The target is a DUF2116 family Zn-ribbon domain-containing protein from Bacteroidota.

Target sequence: MEKKTCLNCGAPVQGRADKKFCDDQCRNNYNYKQYADNSNFMRRINHRLKKNRNILESLIPSGEDMTKTPKDRLMREGFDFVYFTHTYETKKGAVYHFCYDYGYLALEGDWYLIVKRKES

Starting nanobody, numbered sequentially like the target: QVQLVESGGGLVQPGGSLRLSCVASGFTDDTILMNWFRQAPGKEREFVAGVDVPFGNTYYADSVKGRFTVSRDDAKNTVYLQMNSLKPEDTGVYYCKREALRGRDYLWGQGTQVTVSS

Here is the predicted structure of the unmutated complex.
């Protein structure tokens, strides 16, 4: 025999087939917890992306919009190559990885080109 | 046939302006950087200014910031160097240099002479 239970507290729920909560308090608590859990996950991901972006920005000298840096410098700053937002591929296959508005391109000899892209 | 051709040099008085051009032709790979260098008599080539070609970011040597501007016309495969407020210290042969993604396949042009003198 199937029993319909509250999504928040697990207690039996009586009423219409589409009723999901005991009362408004259970509905409000459930919605808050779902929102908080999703927000924390996305916040952790965004923190890593923002850290990478800030590292790329910090490596560009003041008053300039690009630089070259060795891979070891990125590693020392704590750059995490796993986290990027998107890529840009040129017509002949050069692939830039972007952390929001700052990007990096692998060059010969374990060097990287760091660039800024102005977004609309 | 791959080549870089600089033009636009000449004789100009201090405080004057010149616009140099660098035309690239024959390349089959992506150009990542186009840079301007200059060489005064008896000195080493020194970096002047450049542009990252895919995104248009420019960068400059301290000695030319605020006076020189790099720009490009992608339809003509041309990079420009606008030189304003020229000084005698800017005298030299100006070269453009292309950098691609792979190898040490960079190419210099033949250069164009800039002379700033009374």
């Amino acid at each position: 025999m199937e029993k319909k239970t509250c999504l928040n507290c697990g207690a039996p729920v009586q009423g219409r087939a589409d009723k999901k909560f005991c009362d408004d308090q259970c509905r409000n608590n459930y919605n808050y917890k779902q929102y908080a859990d999703n927000s924390n996950f996305m916040r952790r991901i965004n923190h890593r992306l923002k850290k990478n972006r800030n590292i790329l920005e910090s490596l560009i000298p003041s008053g300039e919009d690009m630089t070259k840096t060795p891979k070891d410098r990125l590693m020392r700053e704590g750059f995490d190559f796993v986290y990027f937002t998107h890529t840009y591929e040129t017509k002949k296959g050069a692939v830039y990885h972007f952390c929001y508005d700052y990007g990096y391109l692998a060059l010969e000899g374990d060097w990287y080109l760091i660039v800024k892209r102005k977004e609309s | 046939q791959v080549q870089l051709v600089e033009s636009g040099g000449g004789l100009v008085q201090p405080g004057g302006s010149l616009r140099l051009s660098c035309v690239a032709s024959g390349f089959t790979d992506d150009t990542i950087l186009m840079n301007w260098f200059r060489q005064a008599p008896g000195k080493e080539r020194e970096f002047v200014a450049g542009v990252d070609v895919p995104f248009g970011n420019t960068y400059y040597a301290d000695s030319v910031k605020g006076r020189f501007t790099v720009s490009r016309d992608d339809a003509k495969n041309t990079v420009y160097l606008q030189m304003n407020s020229l000084k005698p210290e800017d005298t030299g042969v100006y070269y453009c240099k292309r950098e691609a993604l792979r190898g040490r396949d960079y190419l210099w042009g033949q250069g164009t002479q800039v002379t700033v003198s009374s």

All structures and mutation effects described here are inferred from computer predictions, not measured.

Round 1 makes T28R+F55N+L101V, one mutation in each of the binder's CDR loops. The parent, here the starting nanobody, has no reliable pose, so the old residues have no assignable contacts. With these mutations, the binder's predicted hold on the target loosens. The variant cannot be placed reliably either, and the parent stays.

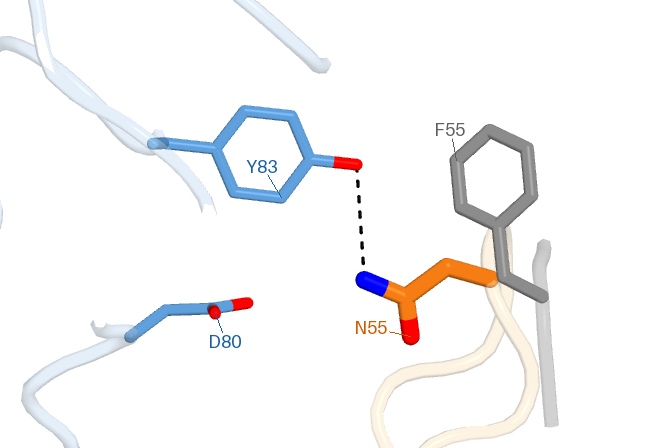
F55N near target D80 and Y83, with the old binder laid onto the new pose, the old side chain gray, the new one orange and the target blue. Each close-up shows one of several predicted models, with close polar atoms joined by dashes; the discussion ignores those that don't recur across predictions.

Round 2 makes P54F, exchanging a rigid CDR2 proline with no known partner for an aromatic residue. The modelled interface is plausibly less stable. No dependable pose emerges to explain why, and the mutation is dropped.

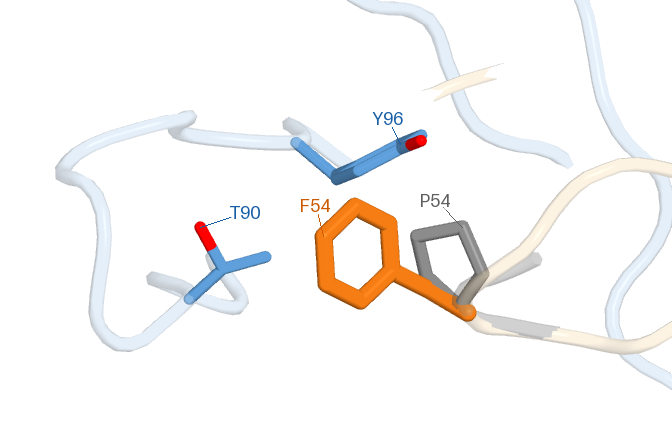
P54F with target T90 and Y96.

Round 3 makes D30E, lengthening a CDR1 acid whose contacts are likewise unknown. The variant's predicted binding underperforms the parent's. Its placement remains uncertain, and the parent stays.

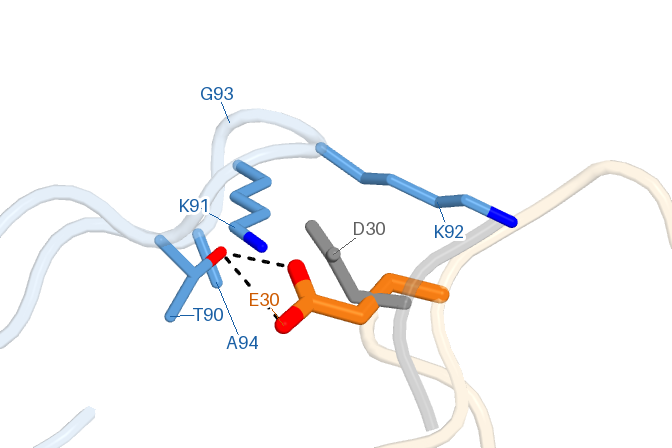
D30E with target residues T90 through A94.

Round 4 makes G103R in CDR3, at a glycine with no established contact. In short, the prediction is far better. The binder now has a well-defined pose, in which R103 rests against target E108, forms a salt bridge with it and hydrogen-bonds to it through the backbone. A long, positive side chain probably helps settle the loop against this acidic strand residue. G103R is carried forward.

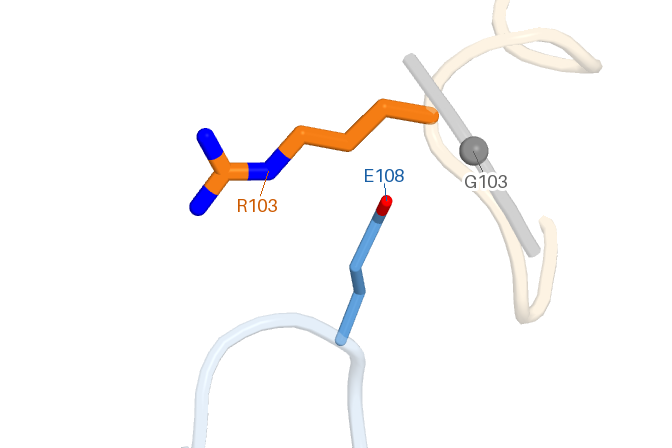
G103R with target E108.

Round 5 makes N57R+E99G+L101Y. In CDR2, N57 lies against target D65 and M66 and hydrogen-bonds to the backbone of K116. In CDR3, E99 forms a salt bridge with target K68, and L101 packs against target A94 and L105. The model estimates that binding is greatly diminished. The pose becomes unreliable, perhaps through the missing charge or the added bulk, and the set is discarded.

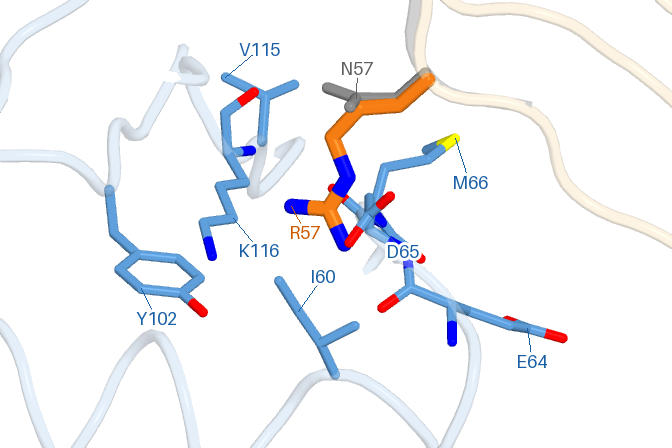
N57R on the variant laid onto the parent's pose, near target D65, M66, V115 and K116.

Round 6 makes D30W+P54Y+L101V. D30 hydrogen-bonds to target T90 and the backbone of K92 and G93, P54 touches target Y96, and L101 covers target A94 and L105. These mutations likely make a much looser binder, by prediction. No clear pose survives. Tryptophan cannot accept hydrogen bonds as aspartate does, but that is only one possible cause. The parent stays.

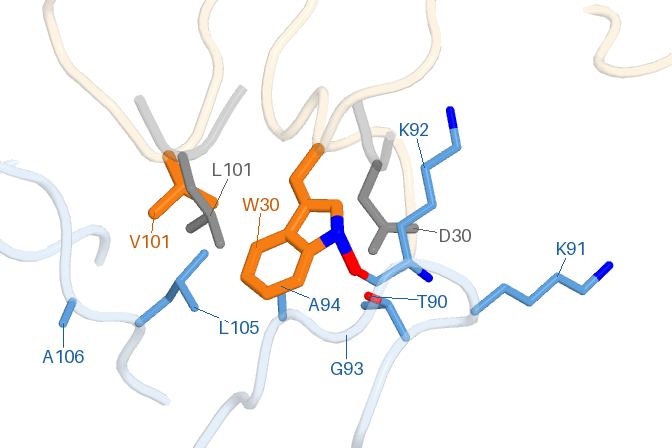
L101V and D30W with target T90 through A94, L105 and A106.

Round 7 makes F55I+L101R+R103N. F55 in CDR2 nestles among target Y88, Y96, F98, V115 and R117, while L101 meets target A94 and L105 and R103 pairs with target E108. The computed hold loosens sharply, and the pose is lost. The rejected set removes an aromatic ring, puts a charge on a nonpolar patch and gives up a salt bridge, any of which could be costly.

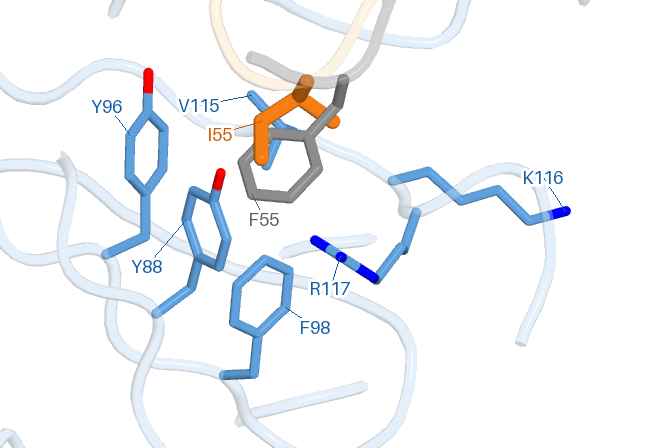
F55I with target Y88, Y96, F98, V115, K116 and R117.

Round 8 makes D30E on the current parent, where the aspartate hydrogen-bonds to target T90 and the backbone of K92 and G93. The predicted interface is plausibly far less stable, with no trustworthy pose. The charge is unchanged, so the extra length may fit the target loop poorly in this particular parent. The aspartate stays.

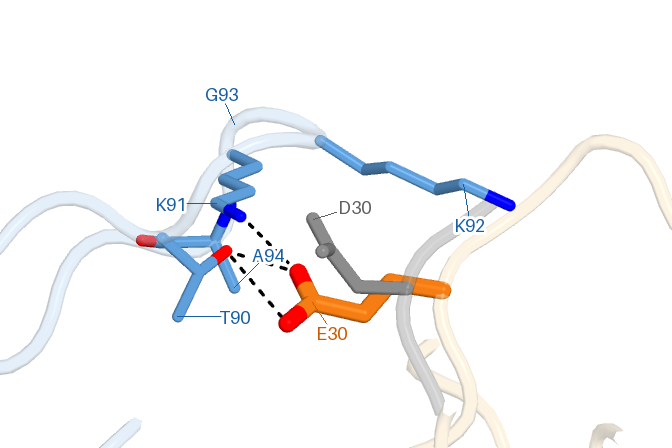
D30E beside target T90, K91, K92, G93 and A94.

Round 9 makes D52H+P54F+R102S. In CDR2, D52 touches target V115 and P54 touches target Y96, while R102 in CDR3 only grazes target E108. The variant's modelled binding falls far short of the parent's. It has no dependable pose to show which mutation is responsible, and all are dropped.

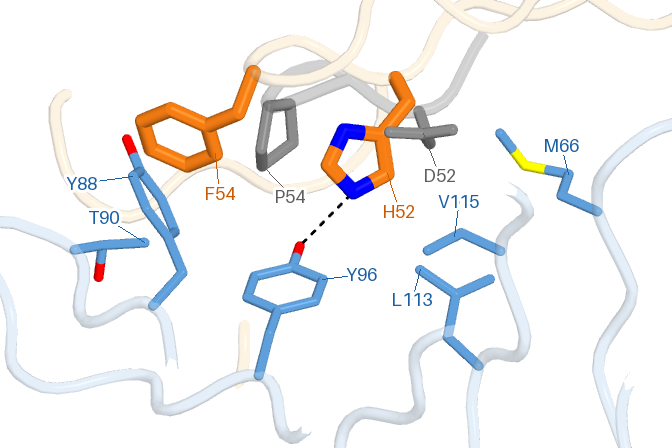
D52H and P54F with target M66, Y88, T90, Y96, L113 and V115.

Round 10 makes D52E+A100G+R103P. D52 rests on target V115, A100 in CDR3 has no lasting contact, and R103 engages target E108. In a word, the prediction is worse. E52 additionally reaches target M66 and hydrogen-bonds to Y96, and G100 stays clear of the target. P103 still touches target E108, but without the salt bridge or hydrogen bond. Those losses may outweigh the gains, although no mutation is isolated. The parent stays.

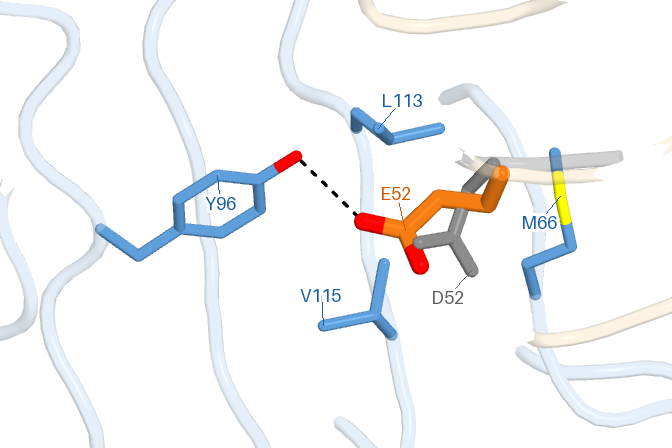
D52E with target M66, Y96, L113 and V115.

Round 11 makes N57S, shortening the residue that lies against target D65 and M66 and bonds to the K116 backbone. The model estimates much weaker binding. The pose becomes uncertain, suggesting that this parent depends on the asparagine's reach or packing. The mutation is discarded.

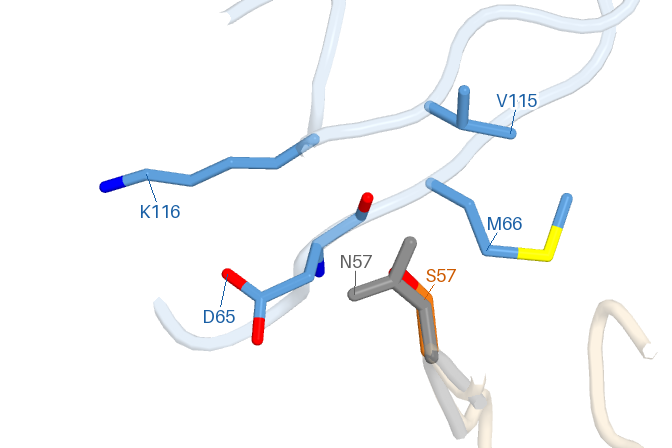
N57S on the variant laid onto the parent's pose, with target D65, M66, V115 and K116.

Round 12 makes L101T at the leucine spanning target A94 and L105. This likely gives a looser binder in the model. T101 keeps target L105 and gains a backbone hydrogen bond with E108, but leaves A94. Elsewhere, binder D52 and R103 stop packing against target V115 and E108, respectively, and binder K65 loses its salt bridge to target E64. A short, polar side chain probably covers this patch less well, and leucine stays.

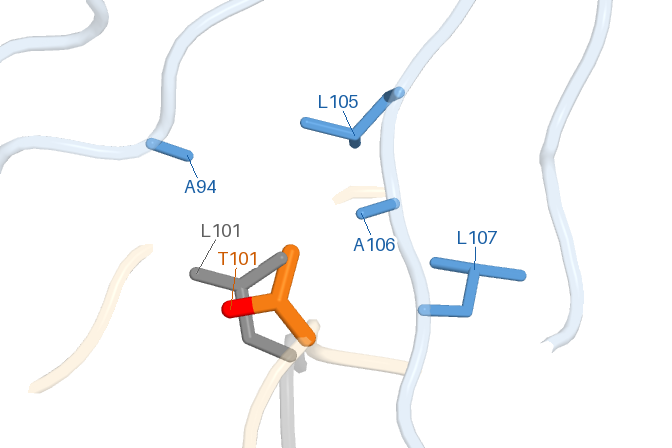
L101T with target A94, L105, A106 and L107.

Round 13 makes Y59A, trimming a CDR2 tyrosine that leans on target M66. The predicted hold tightens greatly. A59 still touches target M66, while binder T58 gains a backbone-to-backbone hydrogen bond with target D65 and binder N57 now packs against target K116. Removing the ring probably lets the two backbones draw together. The gain comes even though R103 loses its salt bridge and binder D62 approaches the like-charged target E64. Y59A is carried forward.

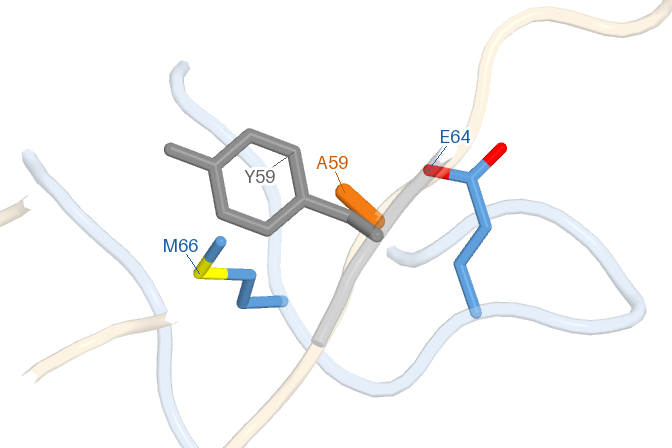
Y59A with target E64 and M66.

Round 14 makes D30E+P54F+N57S. D30 bonds to target T90 and the K92 backbone, P54 touches target Y96, and N57 lies against target D65, M66 and K116. The modelled interface is plausibly more stable. E30 adds a hydrogen bond to the target K91 backbone, and F54 spreads over target Y88, T90 and Y96. S57 trades packing on target K116 for V115 while keeping its bond to the K116 backbone. Binder D52 and Y60 gain hydrogen bonds to target Y96 and E64, respectively, although binder F55 leaves target V115.

All three mutations are carried forward, and none can be credited individually. Each fared worse alone on an earlier parent, so their value appears to depend on one another, on Y59A, or on both.

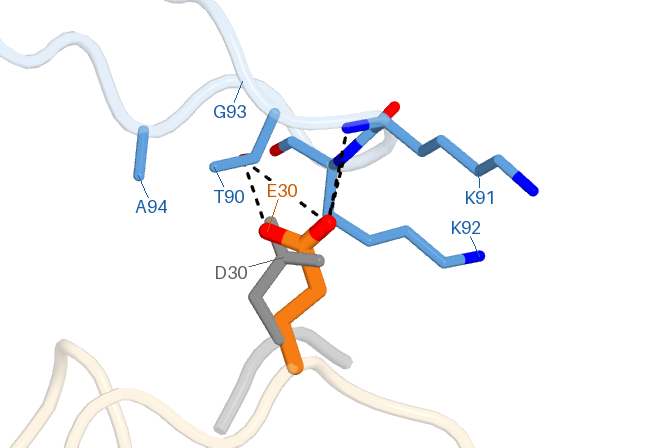
D30E alongside target residues T90 through A94.

Round 15 makes I32M+L101I+R103N. I32 in CDR1 touches target L105, L101 spans target A94 and L105, and R103 packs against and hydrogen-bonds with target E108. The variant's predicted binding trails the parent's. M32 extends to target L107 and L113, but I101 loses L105 and N103 makes no lasting contact. Binder R102 and R104 pick up contacts with target K92 and E108, respectively, which apparently do not compensate. The parent stays.

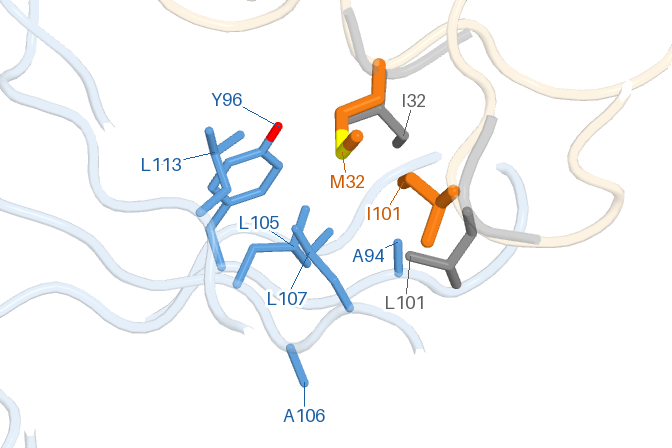
I32M and L101I with target A94, Y96, L105, A106, L107 and L113.

Round 16 makes E30Q+I32E+R103H. E30 bonds to target T90 and the backbone of K91 and K92, I32 rests on target L105, and R103 holds target E108. Put briefly, the prediction is far worse, and no reliable pose remains. Neutralizing the acid beside the target's lysines, placing a charge against a leucine and shortening the arginine could each contribute. The set is discarded.

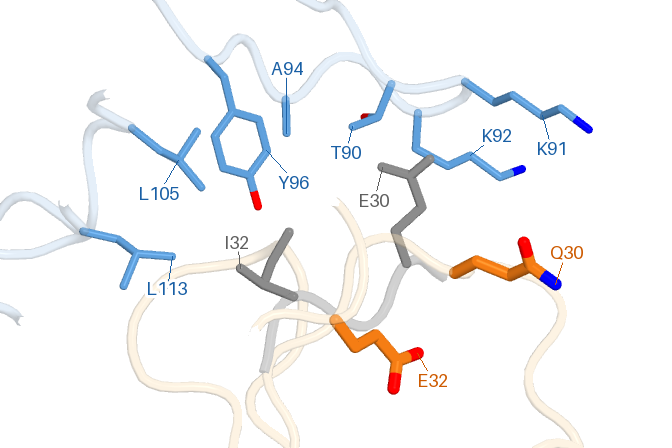
E30Q and I32E on the variant laid onto the parent's pose, with target T90, K91, K92, A94, Y96, L105 and L113.

The best design overall comes from round 14 and carries D30E+P54F+N57S+Y59A+G103R. It has a well-defined modelled interface and is predicted to bind far better than the starting nanobody.

Final sequence: QVQLVESGGGLVQPGGSLRLSCVASGFTDETILMNWFRQAPGKEREFVAGVDVFFGSTAYADSVKGRFTVSRDDAKNTVYLQMNSLKPEDTGVYYCKREALRRRDYLWGQGTQVTVSS

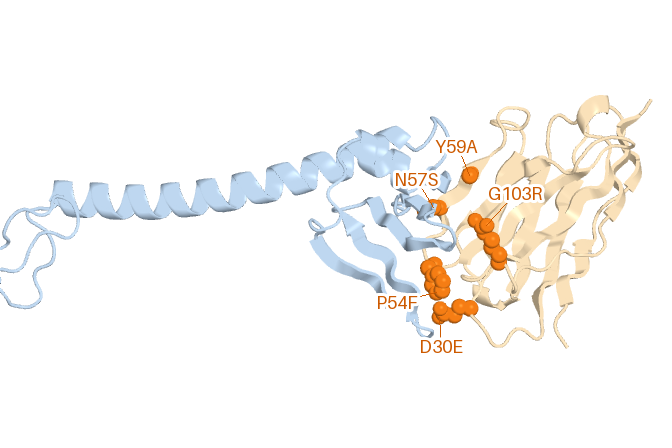
The final complex, with the target pale blue, the binder pale orange and the side chains that differ from the start as orange spheres.

Against this target, the predictions most clearly favor arginine at binder position 103, facing target E108, and a small residue at 59, which appears to let the binder's backbone pair with target D65 and M66. The favored design also sets aromatic rings at 54 and 55 against target Y88 and Y96, with nonpolar I32, L33 and L101 covering target M66, A94, L105 and L113. Its polar contacts include an acid at 30 for the target's T90 to K92 segment, D52 for target Y96, a small polar residue at 57 for the target K116 backbone, and salt bridges from binder E99 to target K68 and binder K65 to target E64.

The predictions discourage shortening L101 to threonine and, on the weaker evidence of combined mutations, replacing R103 or putting charges on the nonpolar patch. They also caution against taking E30, F54 or S57 separately, since these are favored only together, in a binder that already carries A59 and R103.